The binder covers a surface of helices, strands and a short loop on the AraC effector-binding domain-containing protein from Jeotgalibaca. Aromatic and aliphatic side chains lie here among several lysines and arginines.

Target sequence: MPRISDWQIVKRPSVPSLSITSTVALKDLNKEIRNQKEKLSQYLNAQHIYPADHFYVRYHSFSKTSVDLEAGFPLFQAVEGQALIESKEKEAGLYLTCLFQGPHKKIPPVYREMEDWLVENHYQTNGQSEEIYLNEKVLDELLVTQILIPISEVVNGKRK

Starting minibinder, 79 residues: MSEERKKKEKKLEEMLKRLRKKLRPYLSDYSDEEFEEFMSALEASVTNPGPSSGAILKVFEKVEKIVLEELEEEEKKKQ

Predicted starting complex, target first:
Amino acid sequence: MPRISDWQIVKRPSVPSLSITSTVALKDLNKEIRNQKEKLSQYLNAQHIYPADHFYVRYHSFSKTSVDLEAGFPLFQAVEGQALIESKEKEAGLYLTCLFQGPHKKIPPVYREMEDWLVENHYQTNGQSEEIYLNEKVLDELLVTQILIPISEVVNGKRK
Amino acid sequence: MSEERKKKEKKLEEMLKRLRKKLRPYLSDYSDEEFEEFMSALEASVTNPGPSSGAILKVFEKVEKIVLEELEEEEKKKQ
């Protein structure tokens, strides 16, 4: 049961977030993401702030051995950060999105499908992606992840 | 737990040996150090799955099919 929704194009507004931006070795990625989520959760709890939405990771770029990422929680209003925890905004824009159900290791074919869809429908992307983890602590087959890639129209000889 | 854990570690080691052999030609532009770092990342994603498992495979799309096929075959052997 890979993709469980149609492709959707959504226009997302800028949204306040509390996040950690980092460069992480690929071999440490799962551990570091969990550590960052824990730090953010503890900070929000200490401030008595309930997040507006689920935990997300935005992948900015990859090298052969590392990842530039932003891990965070959306908020109802901006909240001051501390140390590595930053007050930021989730990037507004146009996104292609879908829902995926299953183990995270089976997500990559969905990205290939998304890129094929973009080419057929005359959109382009910038190589970034975002994953929103809609549930947790269930069997891997029951995990639901919202996948988003930022997009823009390809217009008459203009690349942007 | 210690005997069952040792069996799981041995099965994992064997799968990673097969993947190493299958993947090296497809990552020929990697130095030996970069390839070993990639294999370490892959091992970590298998032993400690989480959100980044998909991200690792997404980056290396030319090898994702090989990795996914090997993981599916290993799941069949557990039956």

All structures and outcomes below are computed predictions about the interface, not measurements. Residues belong to the binder unless marked as the target's, and each round is compared with the baseline, the best design so far.

## Round 1: E37I and A41V

With E37I and A41V, the binder is predicted to bind far less strongly. In helix 2 of the baseline, E37 rests against target T65 and A41 against target L26 and K27. The variant has no reliable pose. Branched side chains may crowd this face, but the effects of the two substitutions cannot be separated.

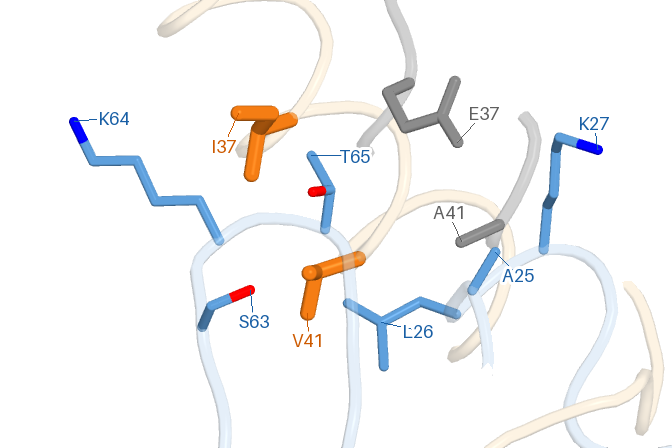
E37I and A41V, overlaid on the baseline pose near target L26, K27 and T65, with old side chains gray, new ones orange and target residues blue. Only one of the repeated predictions is pictured each time, with dashes for its possible hydrogen bonds; the text follows the consensus of the predictions, so the two can differ.

## Round 2: A41Y

A41Y is predicted to be highly unfavorable for binding. An aromatic ring replaces the methyl group beside target L26 and K27, and the binder can no longer be placed with confidence. The space probably cannot accommodate tyrosine.

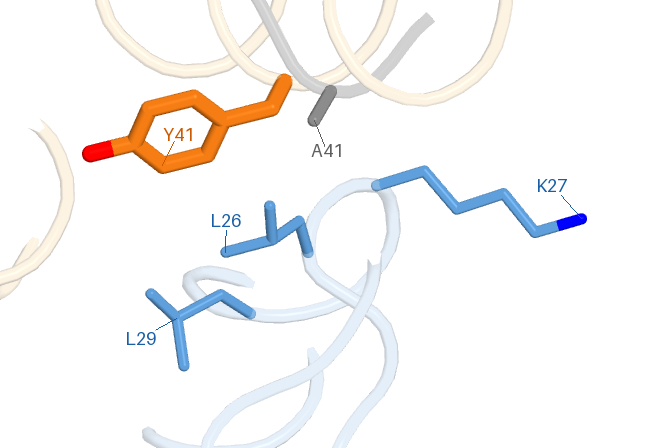
A41Y beside target L26, K27 and L29.

## Round 3: P51L

For P51L, the computed verdict is a greatly impaired binder. P51 begins helix 3 and lies against target H104 and Y133, whereas leucine yields no dependable pose. The compact proline ring may both fit these aromatic neighbors and help start the helix.

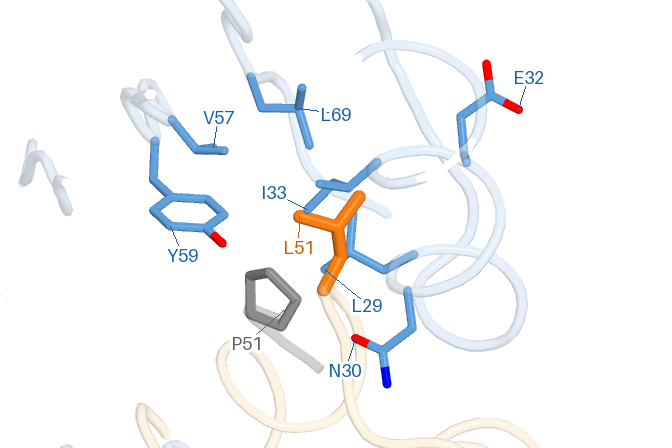
P51L, overlaid on the baseline pose near target L29, I33 and Y59.

## Round 4: N48D

With N48D, the binder is expected to bind more strongly. This loop residue keeps its backbone hydrogen bond to target N30, while its hydrogen bond to target R34 becomes a salt bridge. Aspartate adds a complementary charge with little change in shape, which plausibly outweighs the loss of E61's backbone hydrogen bond to target R112. N48D enters the baseline.

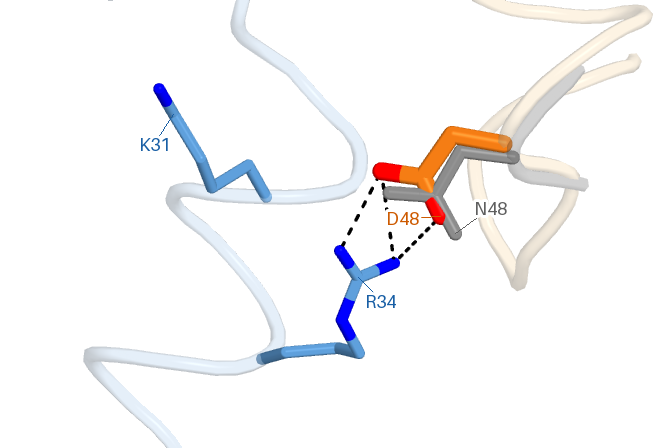
N48D beside target K31 and R34.

## Round 5: P51L and A55K

Together, P51L and A55K are predicted to be highly unfavorable. In helix 3, P51 contacts target I33, H104 and Y133, and A55 meets target Y59 and F62. No credible pose survives the change. Lysine may suit those rings poorly, but P51L alone was already very damaging, so the cost of A55K is unknown.

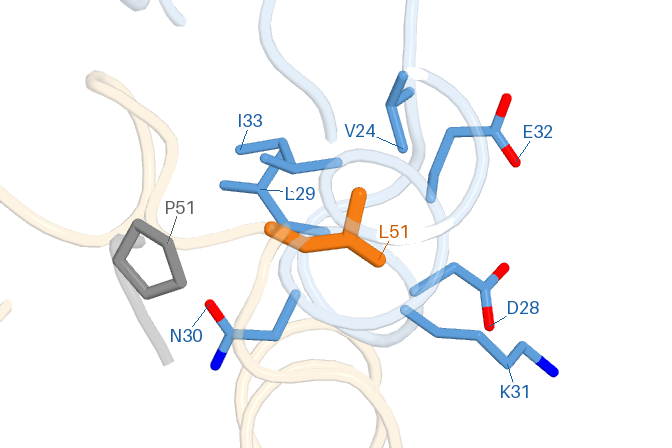
P51L, overlaid on the baseline pose near target L29, N30 and I33.

## Round 6: L57I

For L57I, the modelled verdict is a roughly equivalent binder. This helix 3 position keeps its contact with target P108 and adds target K105, while packing elsewhere shows both gains and losses. Either aliphatic side chain seems adequate, and the baseline retains leucine.

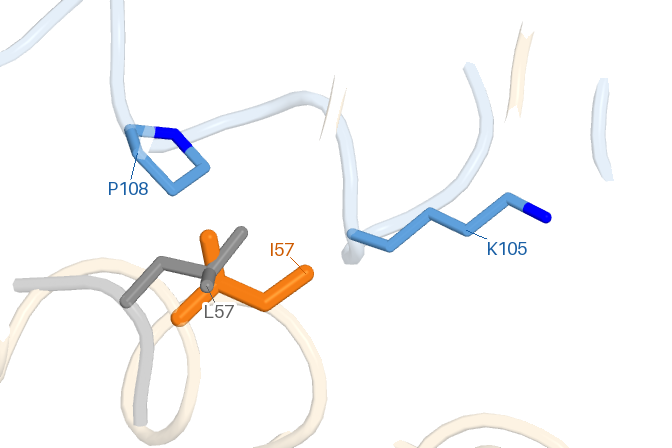
L57I beside target K105 and P108.

## Round 7: E64W

With E64W, the binder is predicted to bind about as strongly. In helix 4, tryptophan still covers target P108 and P109 but gives up glutamate's packing and salt bridge with target R112. Its nonpolar surface, or a new backbone hydrogen bond from P51 to target Y133, may compensate. E64 stays.

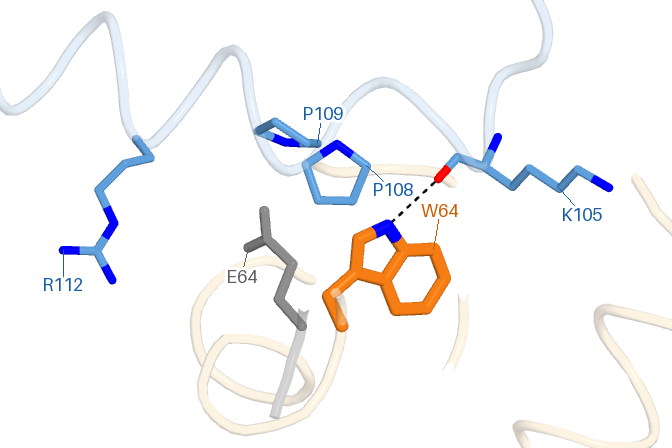
E64W beside target P108, P109 and R112.

## Round 8: A41E

A41E is computed to be highly unfavorable for binding. Alanine's fit against target L26 and K27 gives way to an uncertain pose. Although glutamate could in principle pair with that lysine, size appears to matter more than charge here.

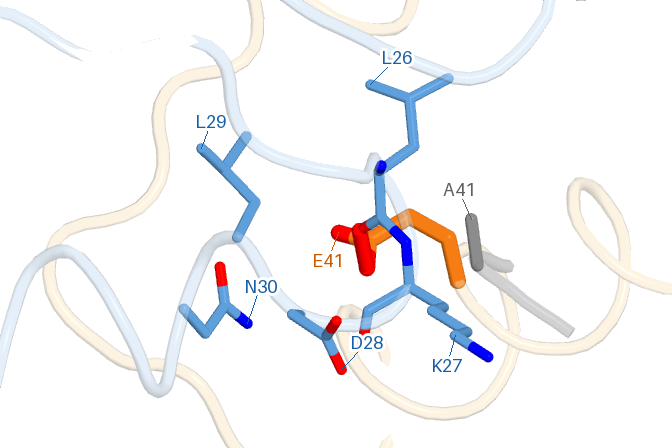
A41E beside target L26, K27 and D28.

## Round 9: P49Y and G50S

For P49Y with G50S, the predicted verdict is a greatly impaired binder. In the loop before helix 3, P49 grazes target N30 and R34, and G50 makes a backbone hydrogen bond to target H104. The variant cannot be positioned reliably. The turn may need glycine's conformational freedom, though neither substitution is tested alone.

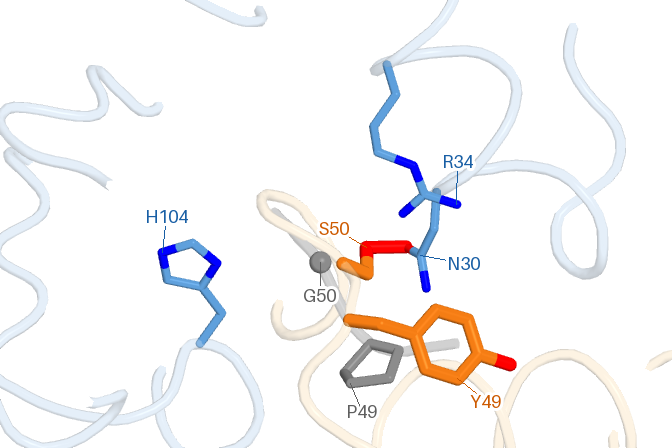
P49Y and G50S beside target N30, R34 and H104.

## Round 10: K58R and V59Q

With K58R and V59Q, the binder is expected to bind more strongly. In helix 3, R58 preserves lysine's packing against target F62 and Y111 and its hydrogen bond to target S129. It adds contact with target P108 and a backbone hydrogen bond to target R112. In the adjoining loop, V59 only brushes target S63, whereas Q59 lies against target F62.

Elsewhere, L71 gains contact with target K105, and E61 loses its salt bridge to target R112. The longer side chains may cover the aromatic patch better, but neither can be credited alone. Both join the baseline.

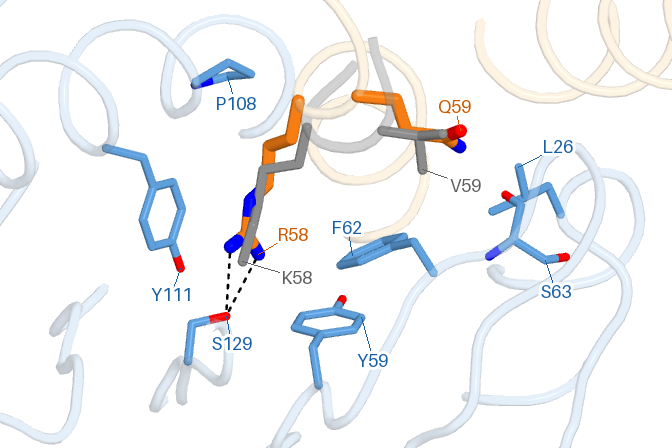
K58R and V59Q beside target F62, S63, P108, Y111 and S129.

## Round 11: E34D and R58A

The pair E34D and R58A is predicted to be unfavorable. In helix 2, the shorter D34 touches target T65 instead of forming a salt bridge with target K64. A58 still meets target P108 and Y111 but loses target F62 and the hydrogen bonds to target R112 and S129. Reduced reach at either position could explain the decline.

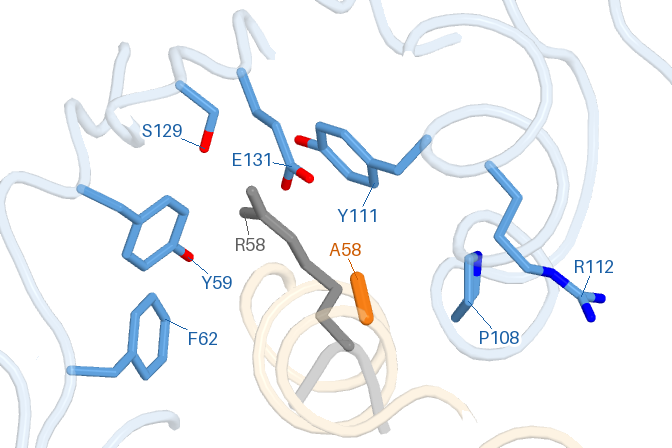
R58A beside target F62, P108, Y111 and S129.

## Round 12: P49S

For P49S, the computed verdict is an essentially equivalent binder. Glancing contacts move from target N30 and R34 to target H104 and D140. A backbone hydrogen bond to target N30 is lost at D48 and gained at S53. Proline seems dispensable here, although the baseline keeps it.

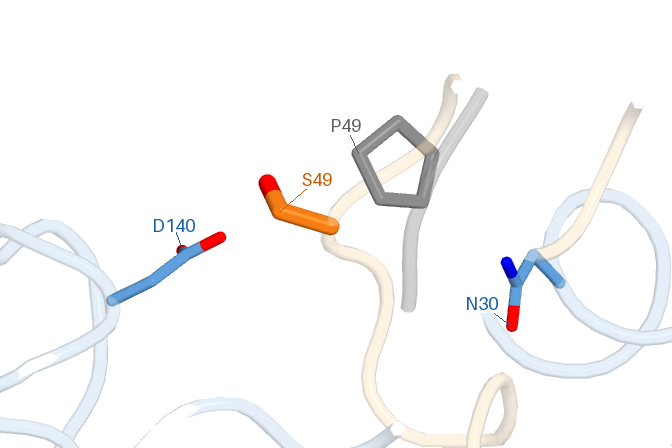
P49S beside target N30 and D140.

## Round 13: E61L

With E61L, the binder is predicted to bind less strongly. In helix 4, E61 lies against target R112, which leucine scarcely reaches, and R58 also loses contact with target F62. An acidic residue probably suits the neighboring arginine even without a salt bridge.

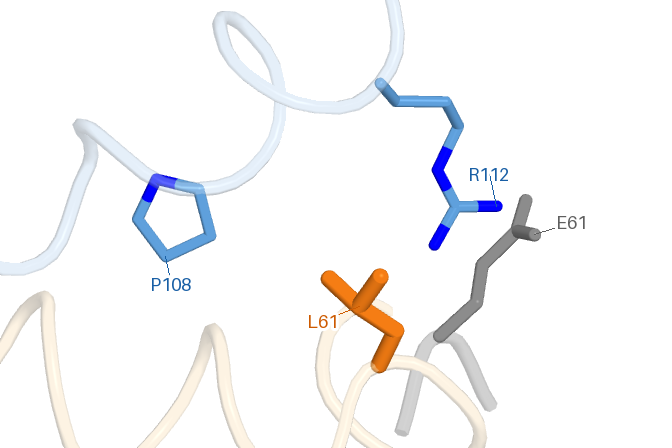
E61L beside target P108 and R112.

## Round 14: A44E

A44E is modelled as favorable for binding. This helix 2 position only skims target K27 before and after, and S52 loses packing against target N30, so the contacts do not explain the gain. Longer-range attraction to the lysine is one possibility. A44E is carried forward.

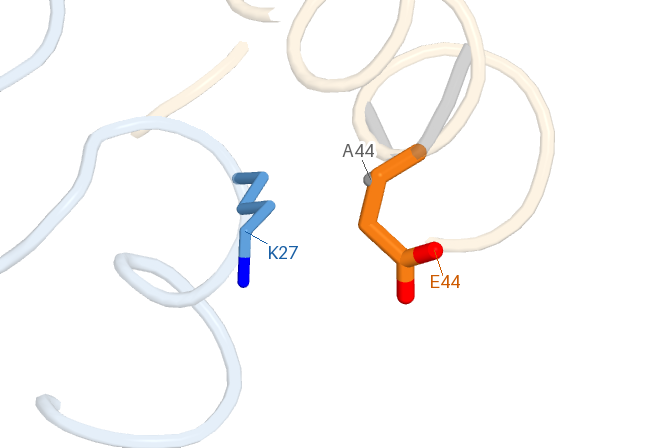
A44E beside target K27.

## Round 15: A41F and E64R

For A41F with E64R, the predicted verdict is a greatly impaired binder. F41 keeps target L26 but exchanges target K27 for L29. R64 leaves target P108 and P109 and, despite pairing with target E115, replaces the salt bridge to target R112 with a close like charge. The pose shifts, and D48 loses its bonds to target N30 and R34. Crowding at position 41 would agree with earlier rounds, though repulsion may contribute.

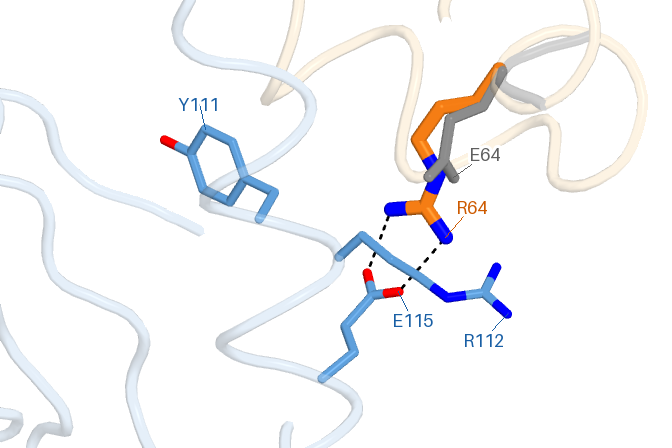
E64R beside target Y111, R112 and E115, with the old binder overlaid on the new pose.

## Round 16: F60W

With F60W, the binder is expected to bind about as strongly. In the baseline, this loop residue has only marginal contact with target R112, and tryptophan finds no consistent partner. There appears to be little to lose here, and F60 stays.

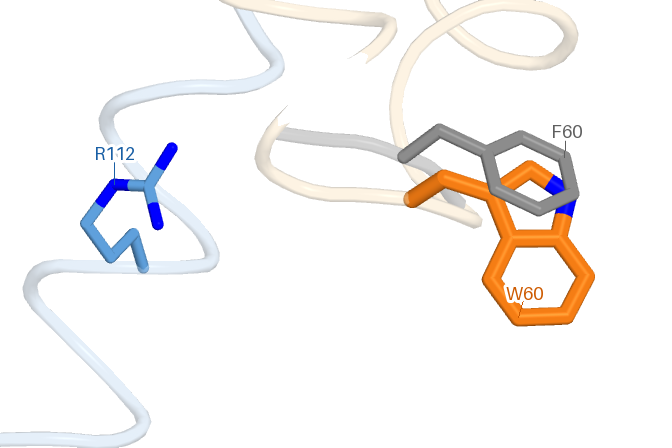
F60W near target R112.

## Round 17: S52G

S52G is predicted to be favorable for binding. This helix 3 residue gives up packing against target L29 and a side-chain hydrogen bond to target N30, but keeps its backbone bond there. S53 gains a hydrogen bond to target N30 and Q59 gains one to the backbone of target S63, while R58 loses one to target Y111. Removing the side chain may let the helix settle more comfortably. S52G is retained.

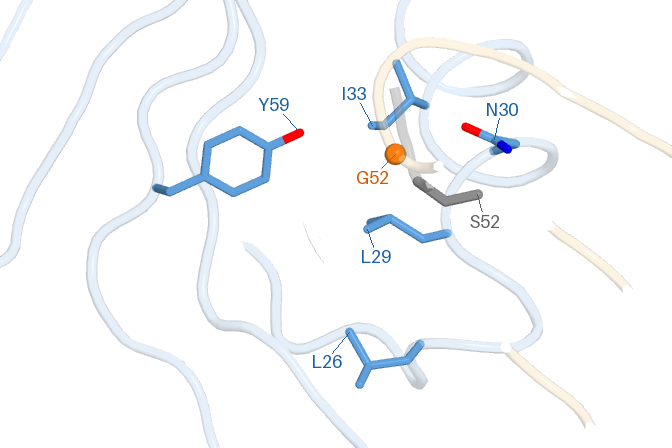
S52G beside target L26, L29, N30 and I33.

## What the target favors

The best design combines A44E, N48D, S52G, K58R and V59Q. Its interface is confidently modelled, and its predicted binding is far better than that of the starting design.

Final sequence: MSEERKKKEKKLEEMLKRLRKKLRPYLSDYSDEEFEEFMSALEESVTDPGPGSGAILRQFEKVEKIVLEELEEEEKKKQ

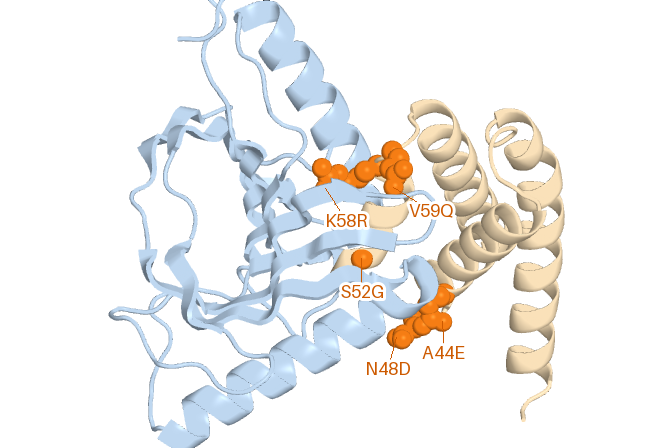
The final complex, with the target pale blue, the binder pale orange and side chains that differ from the start as orange spheres.

The predictions favor compact residues at the center of the interface: A41 against target L26 and K27, P51 against target I33, H104 and Y133, and G52 beside target N30. A55 meets target Y59 and F62, though it is never varied alone. Nearby, the long polar pair R58 and Q59 combines packing against target F62 with hydrogen bonds, while aliphatic L57, L68 and L71 cover target P108, P109 and K105.

Around this center, the predictions favor acids facing the target's basic residues. E34, D48 and E64 form salt bridges with target K64, R34 and R112, respectively, and E44 and E61 lie near target K27 and R112. Serine at 49, isoleucine at 57 and tryptophan at 60 or 64 are tolerated without clear gain. The predictions argue against larger residues at 41, leucine at 51 or 61, enlarging 49 and 50 together, and shortening 34 and 58 together.